# Side-chain substitutions at a nanobody interface with a four-helix bundle protein

The helical face of this four-helix bundle protein posed a problem of mixed chemistry. Leucine, isoleucine and aromatic side chains lay among acidic and basic ones, so a binder had to cover nonpolar surface while accommodating the charges beside it. All structures and effects described here were predicted, and none came from a binding measurement.

Target sequence: MNYNLPSHLSDLPVYRKAMDIITLSRSISTYLNHDLSYLNSDGSEDNDIYFSGDIVQQSTNLAPEIINAERERYSEKKHQHLESLERLTSKLYSNCRRLERSKSNGKDFLPILKDELKKFKTLQRNWMMTL

Starting nanobody sequence (VHH, 122 residues): EVQLQASGGGFVQPGGSLRLSCAASGATFDTFGMGWFRQAPGKEREFVSAITTLTTESHYYADSVKGRFTISRDNSKNTVYLQMNSLRAEDTATYYCAWLGLGRTDPGYAYWGQGTQVTVSS

This is the structural model for those sequences.
């Protein structure tokens, strides 16, 4: 509820979308991991479990980069946060595409996250024009 | 326990319309996403459409159904609808709904309903 967040940030569409993406990523990763945590028939670990963890880590870092960019007064440091945000978004999308090839039933829900990331890119561009 | 009942399938000619319903019991709709998936014989299950309610309500569609299918919901009945227009033979499949526990009680838990058959043939 009240997270010591400036009130204008909590109303910011790109920030709200980042929070939705965290929620989706955590839920979808849990669905993925339900099937991916079992060993392959040869006893090896399914490497896709690491990409499943990566979508959570990457999504968790979206909102901090938005906050840091909003608070930063120096143009070069502000741009560093914006570039990090774009990189995280692109990596997250790429990981979703990678995980769609997994054998997990959780892959069925990745189109939802991918579409949210497309909307997030649009919100990023709109928000960046106001900075 | 959450249970899902999918209904509204049937036989229809190409160009026709059907409306699928997915009713949920045992859970509230306000913390959840719900999706429609389909599987034709010999093919993998594929995403069709979804509706989520996180900070806002969002609608999602596979490219193959955009402009022809519309997802909607009625929270008072815990029901999601899929209006399918301009149906094509390739839409023939068993359609499944899934309720996603995106909420705070059971994140990452999915419930699947039984399928309803949609057959599009002349």

Residues were numbered sequentially along each chain, without an antibody numbering scheme. In the starting model, the nanobody's framework covered target Phe109, Pro111 and Ile112, and its Glu44 and Arg45 formed salt bridges with target Lys107 and Asp108, respectively. CDR2 reached target Asp20 and Leu24, while CDR3 met Leu24, Tyr31 and Phe109. Each mutant carried one substitution in the nanobody and was compared with the parent, meaning the best design at that point.

## CDR3 beside target Tyr31

The G108I mutant ranked worse than the parent. Binder Gly108 had only grazed target Ser27, Thr30 and Tyr31, and isoleucine made no consistent contact. Binder Phe32 also replaced Leu102 against target Leu24. A β-branched residue may have restricted a loop conformation open to glycine while supplying no packing in return.

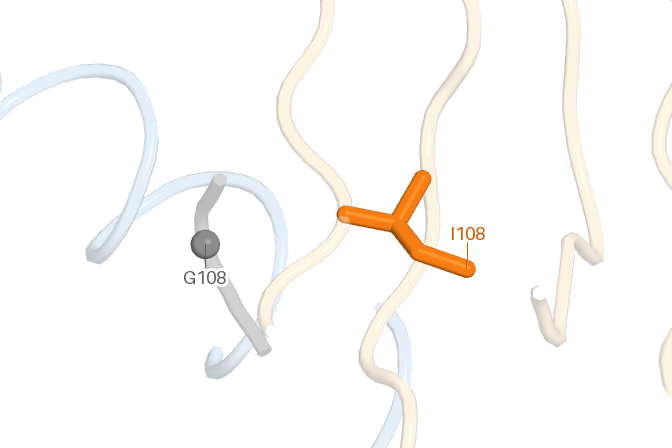
G108I, with the parent overlaid on the mutant pose and no target residue near enough to draw; close-ups show the old side chain in gray, the new one in orange and target residues in blue. Only one of the repeated predictions is pictured each time, with dashes for its possible hydrogen bonds; the text follows the consensus of the predictions, so the two can differ.

With G108Y, computed binding was essentially unchanged. The tyrosine only brushed target Tyr31. Binder Phe32 gained contact with target Leu24 and Ser27 as Leu102 left Leu24, and binder Thr55 traded packing against target Asp20 for Arg16. Bulk alone was therefore unlikely to explain the isoleucine result.

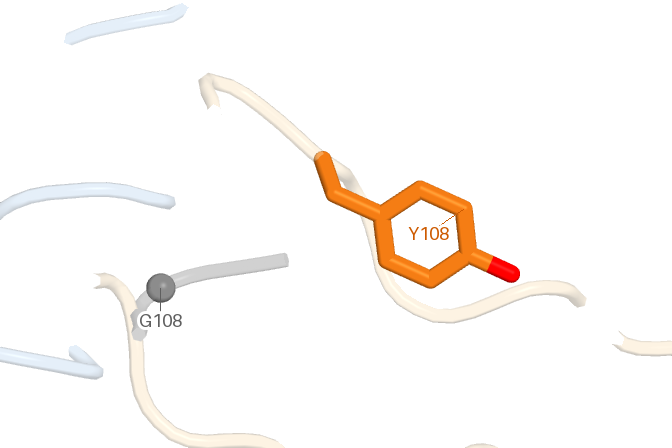
G108Y, with the parent overlaid on the mutant pose and no target residue within drawing range.

## CDR2 against target Asp20, Leu24 and Ile112

L54S sent computed binding sharply down. Binder Leu54 had rested against target Asp20 and Leu24, whereas serine made only glancing contact with Lys17 and Asp20. The pose shifted, and binder Phe32 again displaced Leu102 at target Leu24. Serine was probably too short to cover this part of the helix.

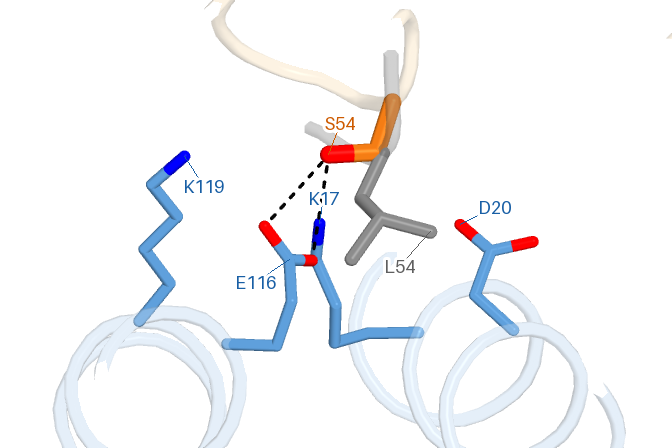
L54S near target Lys17, Asp20, Glu116 and Lys119, with the parent overlaid on the mutant pose.

The T52I mutant ranked worse. Binder Thr52 had lacked a persistent partner, and isoleucine now packed against target Ile112. The added nonpolar contact did not explain the decline, although the larger side chain may have fitted the space awkwardly.

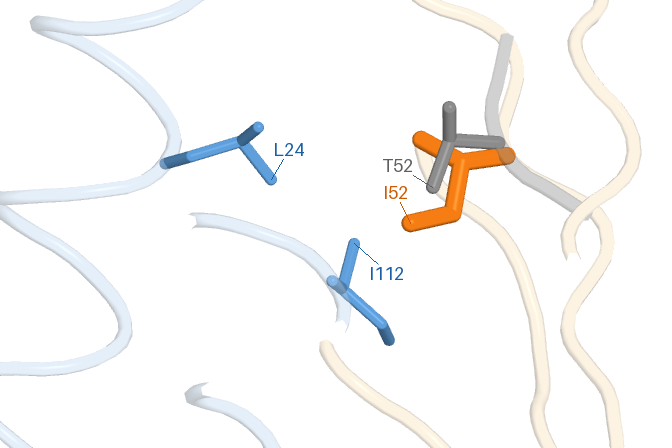
T52I beside target Leu24 and Ile112.

For L54D, computed binding fell steeply. No reliable pose was obtained, so nothing could be said of the new contacts. Since the original leucine had lain against target Asp20 and Leu24, a carboxylate here would plausibly have been repelled by the first and poorly matched to the second.

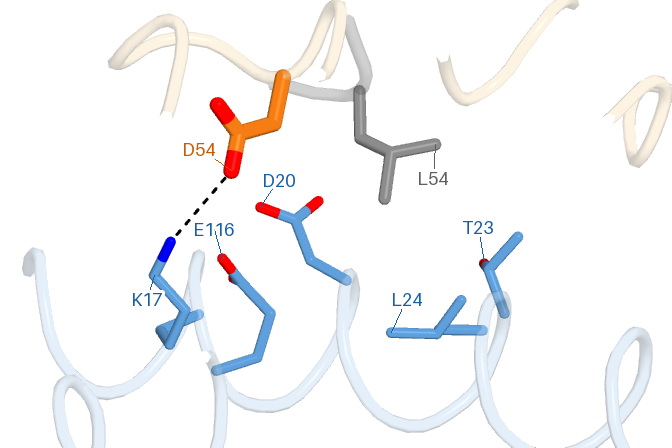
L54D with target Lys17, Asp20, Thr23, Leu24 and Glu116.

A50I ranked far worse than the parent. Binder Ala50 had packed against target Ile112, and isoleucine reached Phe109 as well. Elsewhere, binder Phe32 met target Leu24 and Ser27, and binder Pro107 met target His34, but Leu102 left Leu24 and the Glu44 salt bridge to target Lys107 broke. The extra volume may have wedged apart surfaces that fitted closely around a methyl group.

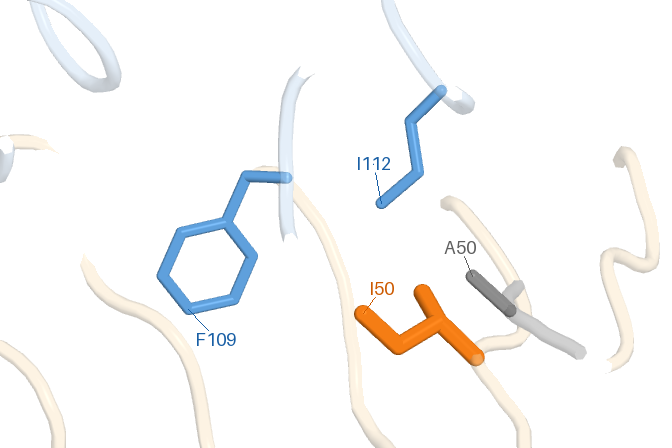
A50I against target Phe109 and Ile112.

Computed binding also dropped heavily with L54H. Histidine held no lasting contact with the target, so the packing of leucine against Asp20 and Leu24 went unreplaced. Its flat, rigid ring apparently could not follow the same surface.

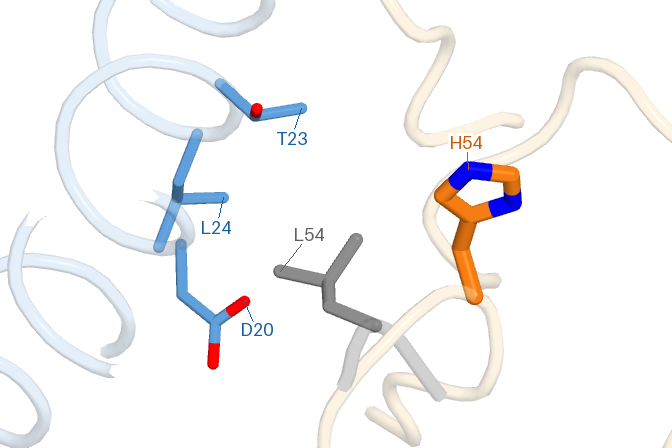
L54H near target Asp20, Thr23 and Leu24.

The A50V mutant ranked worse. Valine kept the contact that alanine had made with target Ile112, and binder Phe32 gained target Leu24, Ser27 and Tyr31. However, binder Glu44, Phe47 and Leu102 lost target Lys107, Pro111 and Leu24, respectively. The penalty grew from valine to isoleucine, consistent with crowding at position 50.

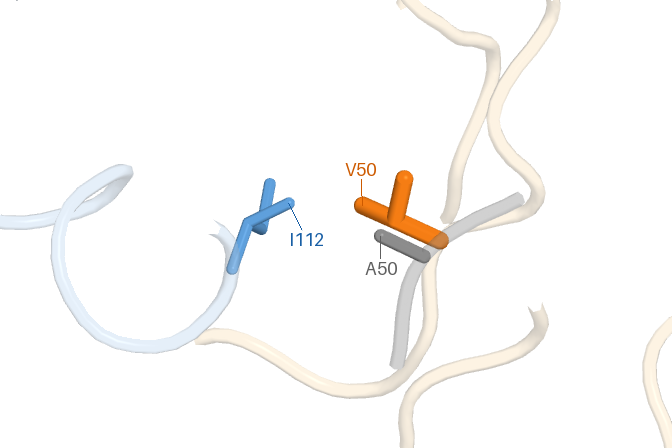
A50V against target Ile112.

With T52V, computed binding went up, and this mutant became the parent. Valine packed against target Ile112, where threonine had made no regular contact. The pose shifted: binder Pro107 reached target His34, while binder Thr55, Leu102 and Ala110 gave up packing against target Asp20, Leu24 and Tyr31, respectively. Exchanging a hydroxyl for a methyl group probably suited the nonpolar surroundings without adding the length of isoleucine.

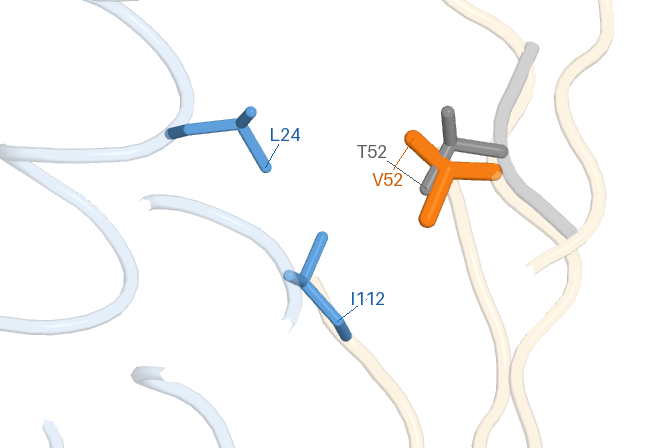
T52V beside target Leu24 and Ile112.

## CDR3 and CDR1 around target Thr23, Tyr31 and Phe109

L102Y ranked level with the new parent and was not retained. Binder Leu102 now lay against target Thr23, and tyrosine did the same. Binder Thr55 recovered its packing against target Asp20, while Val52 lost target Ile112. There appeared to be room for a ring, but no benefit from one.

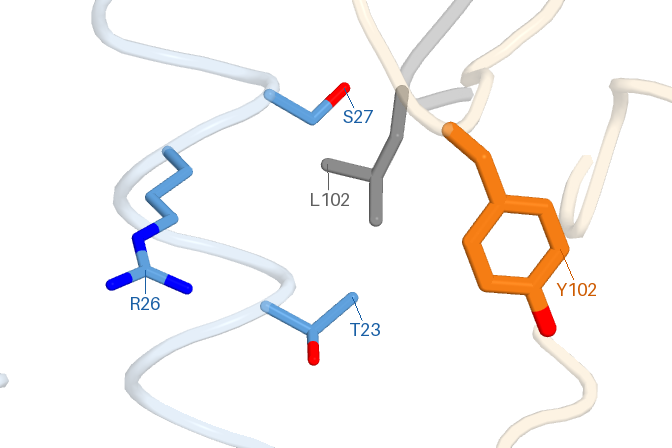
L102Y with target Thr23, Arg26 and Ser27.

The L100R substitution drove computed binding far down. Binder Leu100 had packed against the rings of target Tyr31 and Phe109, and the arginine mutant gave no dependable pose. Burying a charged guanidinium group in this nonpolar region would be expected to carry a large desolvation cost.

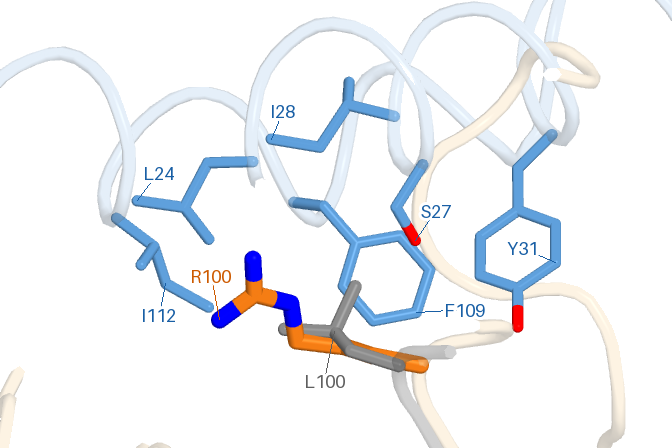
L100R among target Leu24, Ser27, Ile28, Tyr31, Phe109 and Ile112, with the mutant overlaid on the parent pose.

G33V ranked better and was carried forward alongside T52V. In CDR1, binder Gly33 had made no sustained contact, whereas valine packed against target Phe109. The pose moved again, restoring the packing of binder Thr55, Leu102 and Ala110 against target Asp20, Leu24 and Tyr31. Binder Val52 and Tyr60 drew away from target Ile112, and Leu54 from Leu24. Valine may have filled space left empty by glycine, though its own contact could not be separated from the wider adjustment.

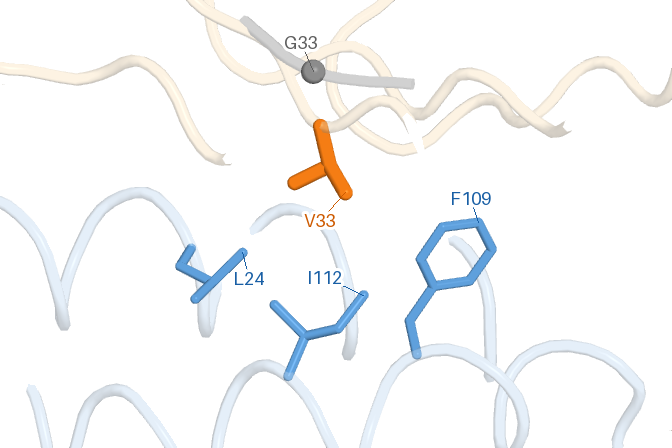
G33V near target Leu24, Phe109 and Ile112.

Relative to this double mutant, A110W ranked much worse. Tryptophan touched the same target residues as alanine, Tyr31 and Phe109. Binder Leu102 gained target Thr23, but Val33 lost Phe109, Phe37 lost Asp108, and the Glu44 salt bridge to target Lys107 disappeared. The indole probably propped the interface open, disturbing its neighbors without reaching a new partner.

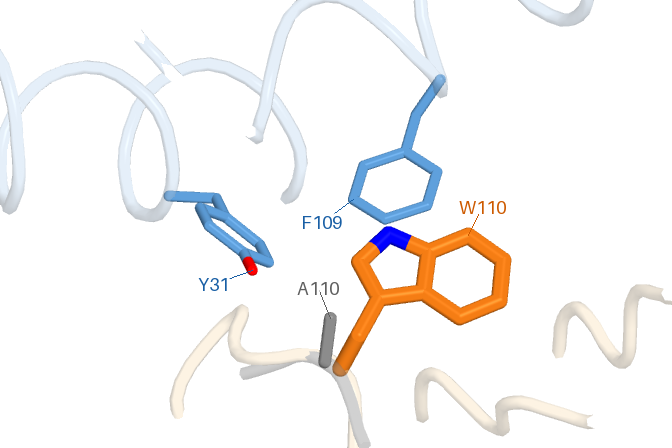
A110W against target Tyr31 and Phe109.

## The loops along target Asp20, Ser27 and Glu116

T55P left computed binding about where it was, and threonine was kept. Binder Thr55 had packed against target Asp20 and hydrogen-bonded to it through both backbone and side chain. Proline, which lacks an amide hydrogen and a hydroxyl, made no stable contact. Binder Ser58 also lost its hydrogen bond to target Lys119, while Tyr60 regained Ile112. The lost bonds may have been worth little over bonds to water, or their loss may have been offset.

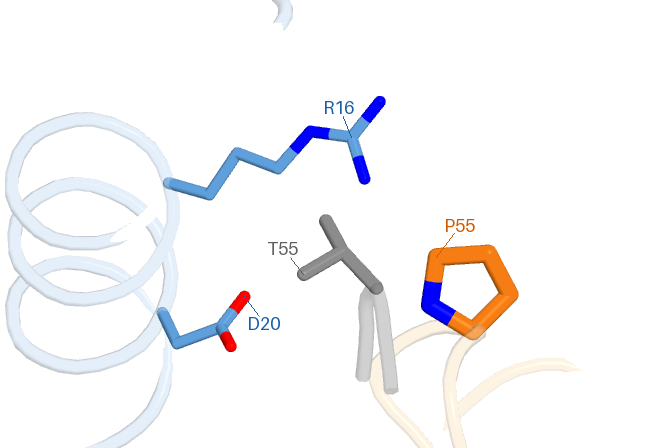
T55P near target Arg16 and Asp20.

The L54Q mutant ranked about the same as the parent and was not adopted. Binder Leu54 by then packed against target Asp20 and Thr23. Glutamine preserved the Asp20 packing and hydrogen-bonded to that residue's backbone, while binder Val33 gained target Ile112 and Leu100 lost Tyr31. A flexible, neutral side chain of sufficient reach thus seemed able to stand in for leucine. Serine, aspartate and histidine, however, had been tested in an earlier parent whose Leu54 still touched Leu24.

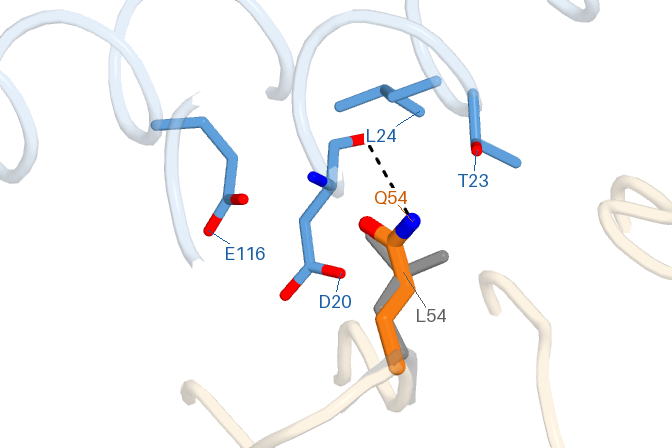
L54Q with target Asp20, Thr23, Leu24 and Glu116.

With V52I, computed binding went down. Binder Val52 had been only lightly in touch with target Ile112 and Glu116, and isoleucine packed against both. Isoleucine had now lost ground in two different parents despite adding contact, which suggested that position 52 had a size limit near that of valine.

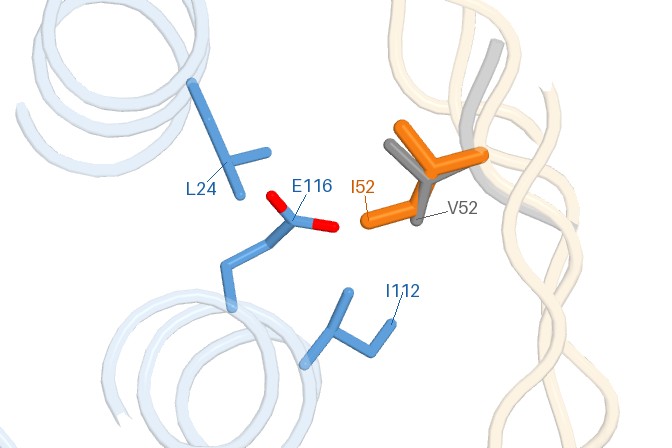
V52I among target Leu24, Ile112 and Glu116.

L102I made no appreciable difference to the ranking, and leucine stayed. The contact at binder position 102 moved from target Leu24 to Ser27, and binder Val33 gained target Ile112. As with tyrosine, the position appeared tolerant of a change in side-chain shape.

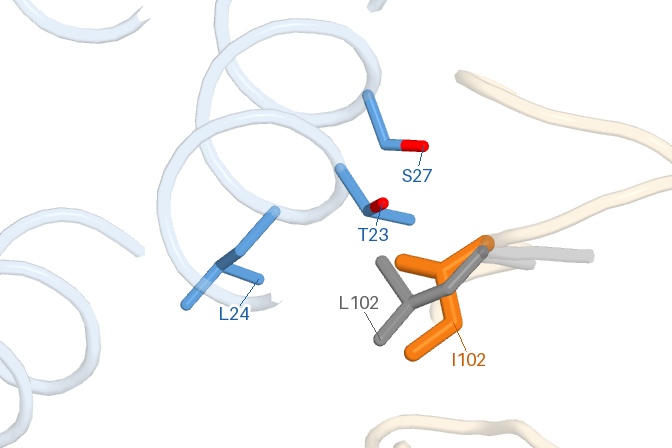
L102I beside target Thr23, Leu24 and Ser27.

## The assembled interface

The best design combined G33V and T52V. It ranked far better than the starting nanobody, and its interface was predicted with confidence.

Final nanobody sequence: EVQLQASGGGFVQPGGSLRLSCAASGATFDTFVMGWFRQAPGKEREFVSAIVTLTTESHYYADSVKGRFTISRDNSKNTVYLQMNSLRAEDTATYYCAWLGLGRTDPGYAYWGQGTQVTVSS

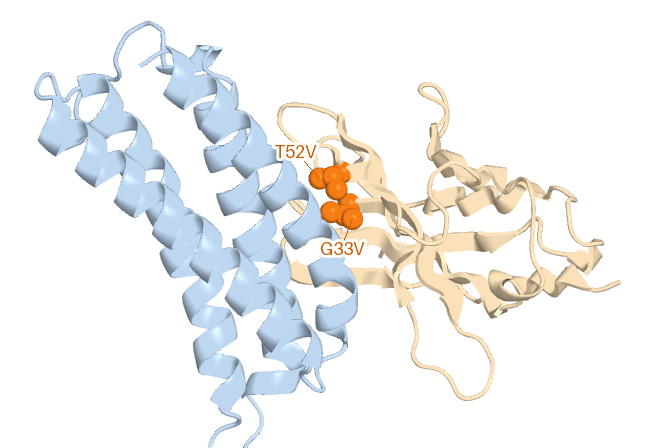
The whole final complex, with the target in pale blue, the nanobody in pale orange and the side chains changed by G33V and T52V as orange spheres.

The predictions favored close nonpolar packing around target Tyr31, Phe109 and Ile112. Binder Val33, Phe37, Leu100, Ala110 and Trp112 surrounded Phe109, with the last three also meeting Tyr31, while Phe47 and Ala50 covered Ile112. Valine was preferred at positions 33 and 52, although Val52 retained only marginal contact. The small alanine was preferred at positions 50 and 110, and the nonpolar leucine at 100.

Around this center, binder Glu44 and Arg45 paired with target Lys107 and Asp108, Tyr60 hydrogen-bonded to Glu116, and Ser58 to Lys119. None of these was substituted, so their individual contributions remained unknown. Against target Asp20, the models favored leucine or glutamine at binder position 54. Positions 55 and 102 tolerated the replacements tried, and position 108 accepted tyrosine but not isoleucine.

The predictions argued against serine, aspartate or histidine at position 54, arginine at 100, isoleucine at 52, and added bulk at 50 or 110, which each time coincided with loss of the salt bridge to target Lys107. Overall, they favored modest nonpolar side chains that fitted the available space over larger ones that merely touched more of the target.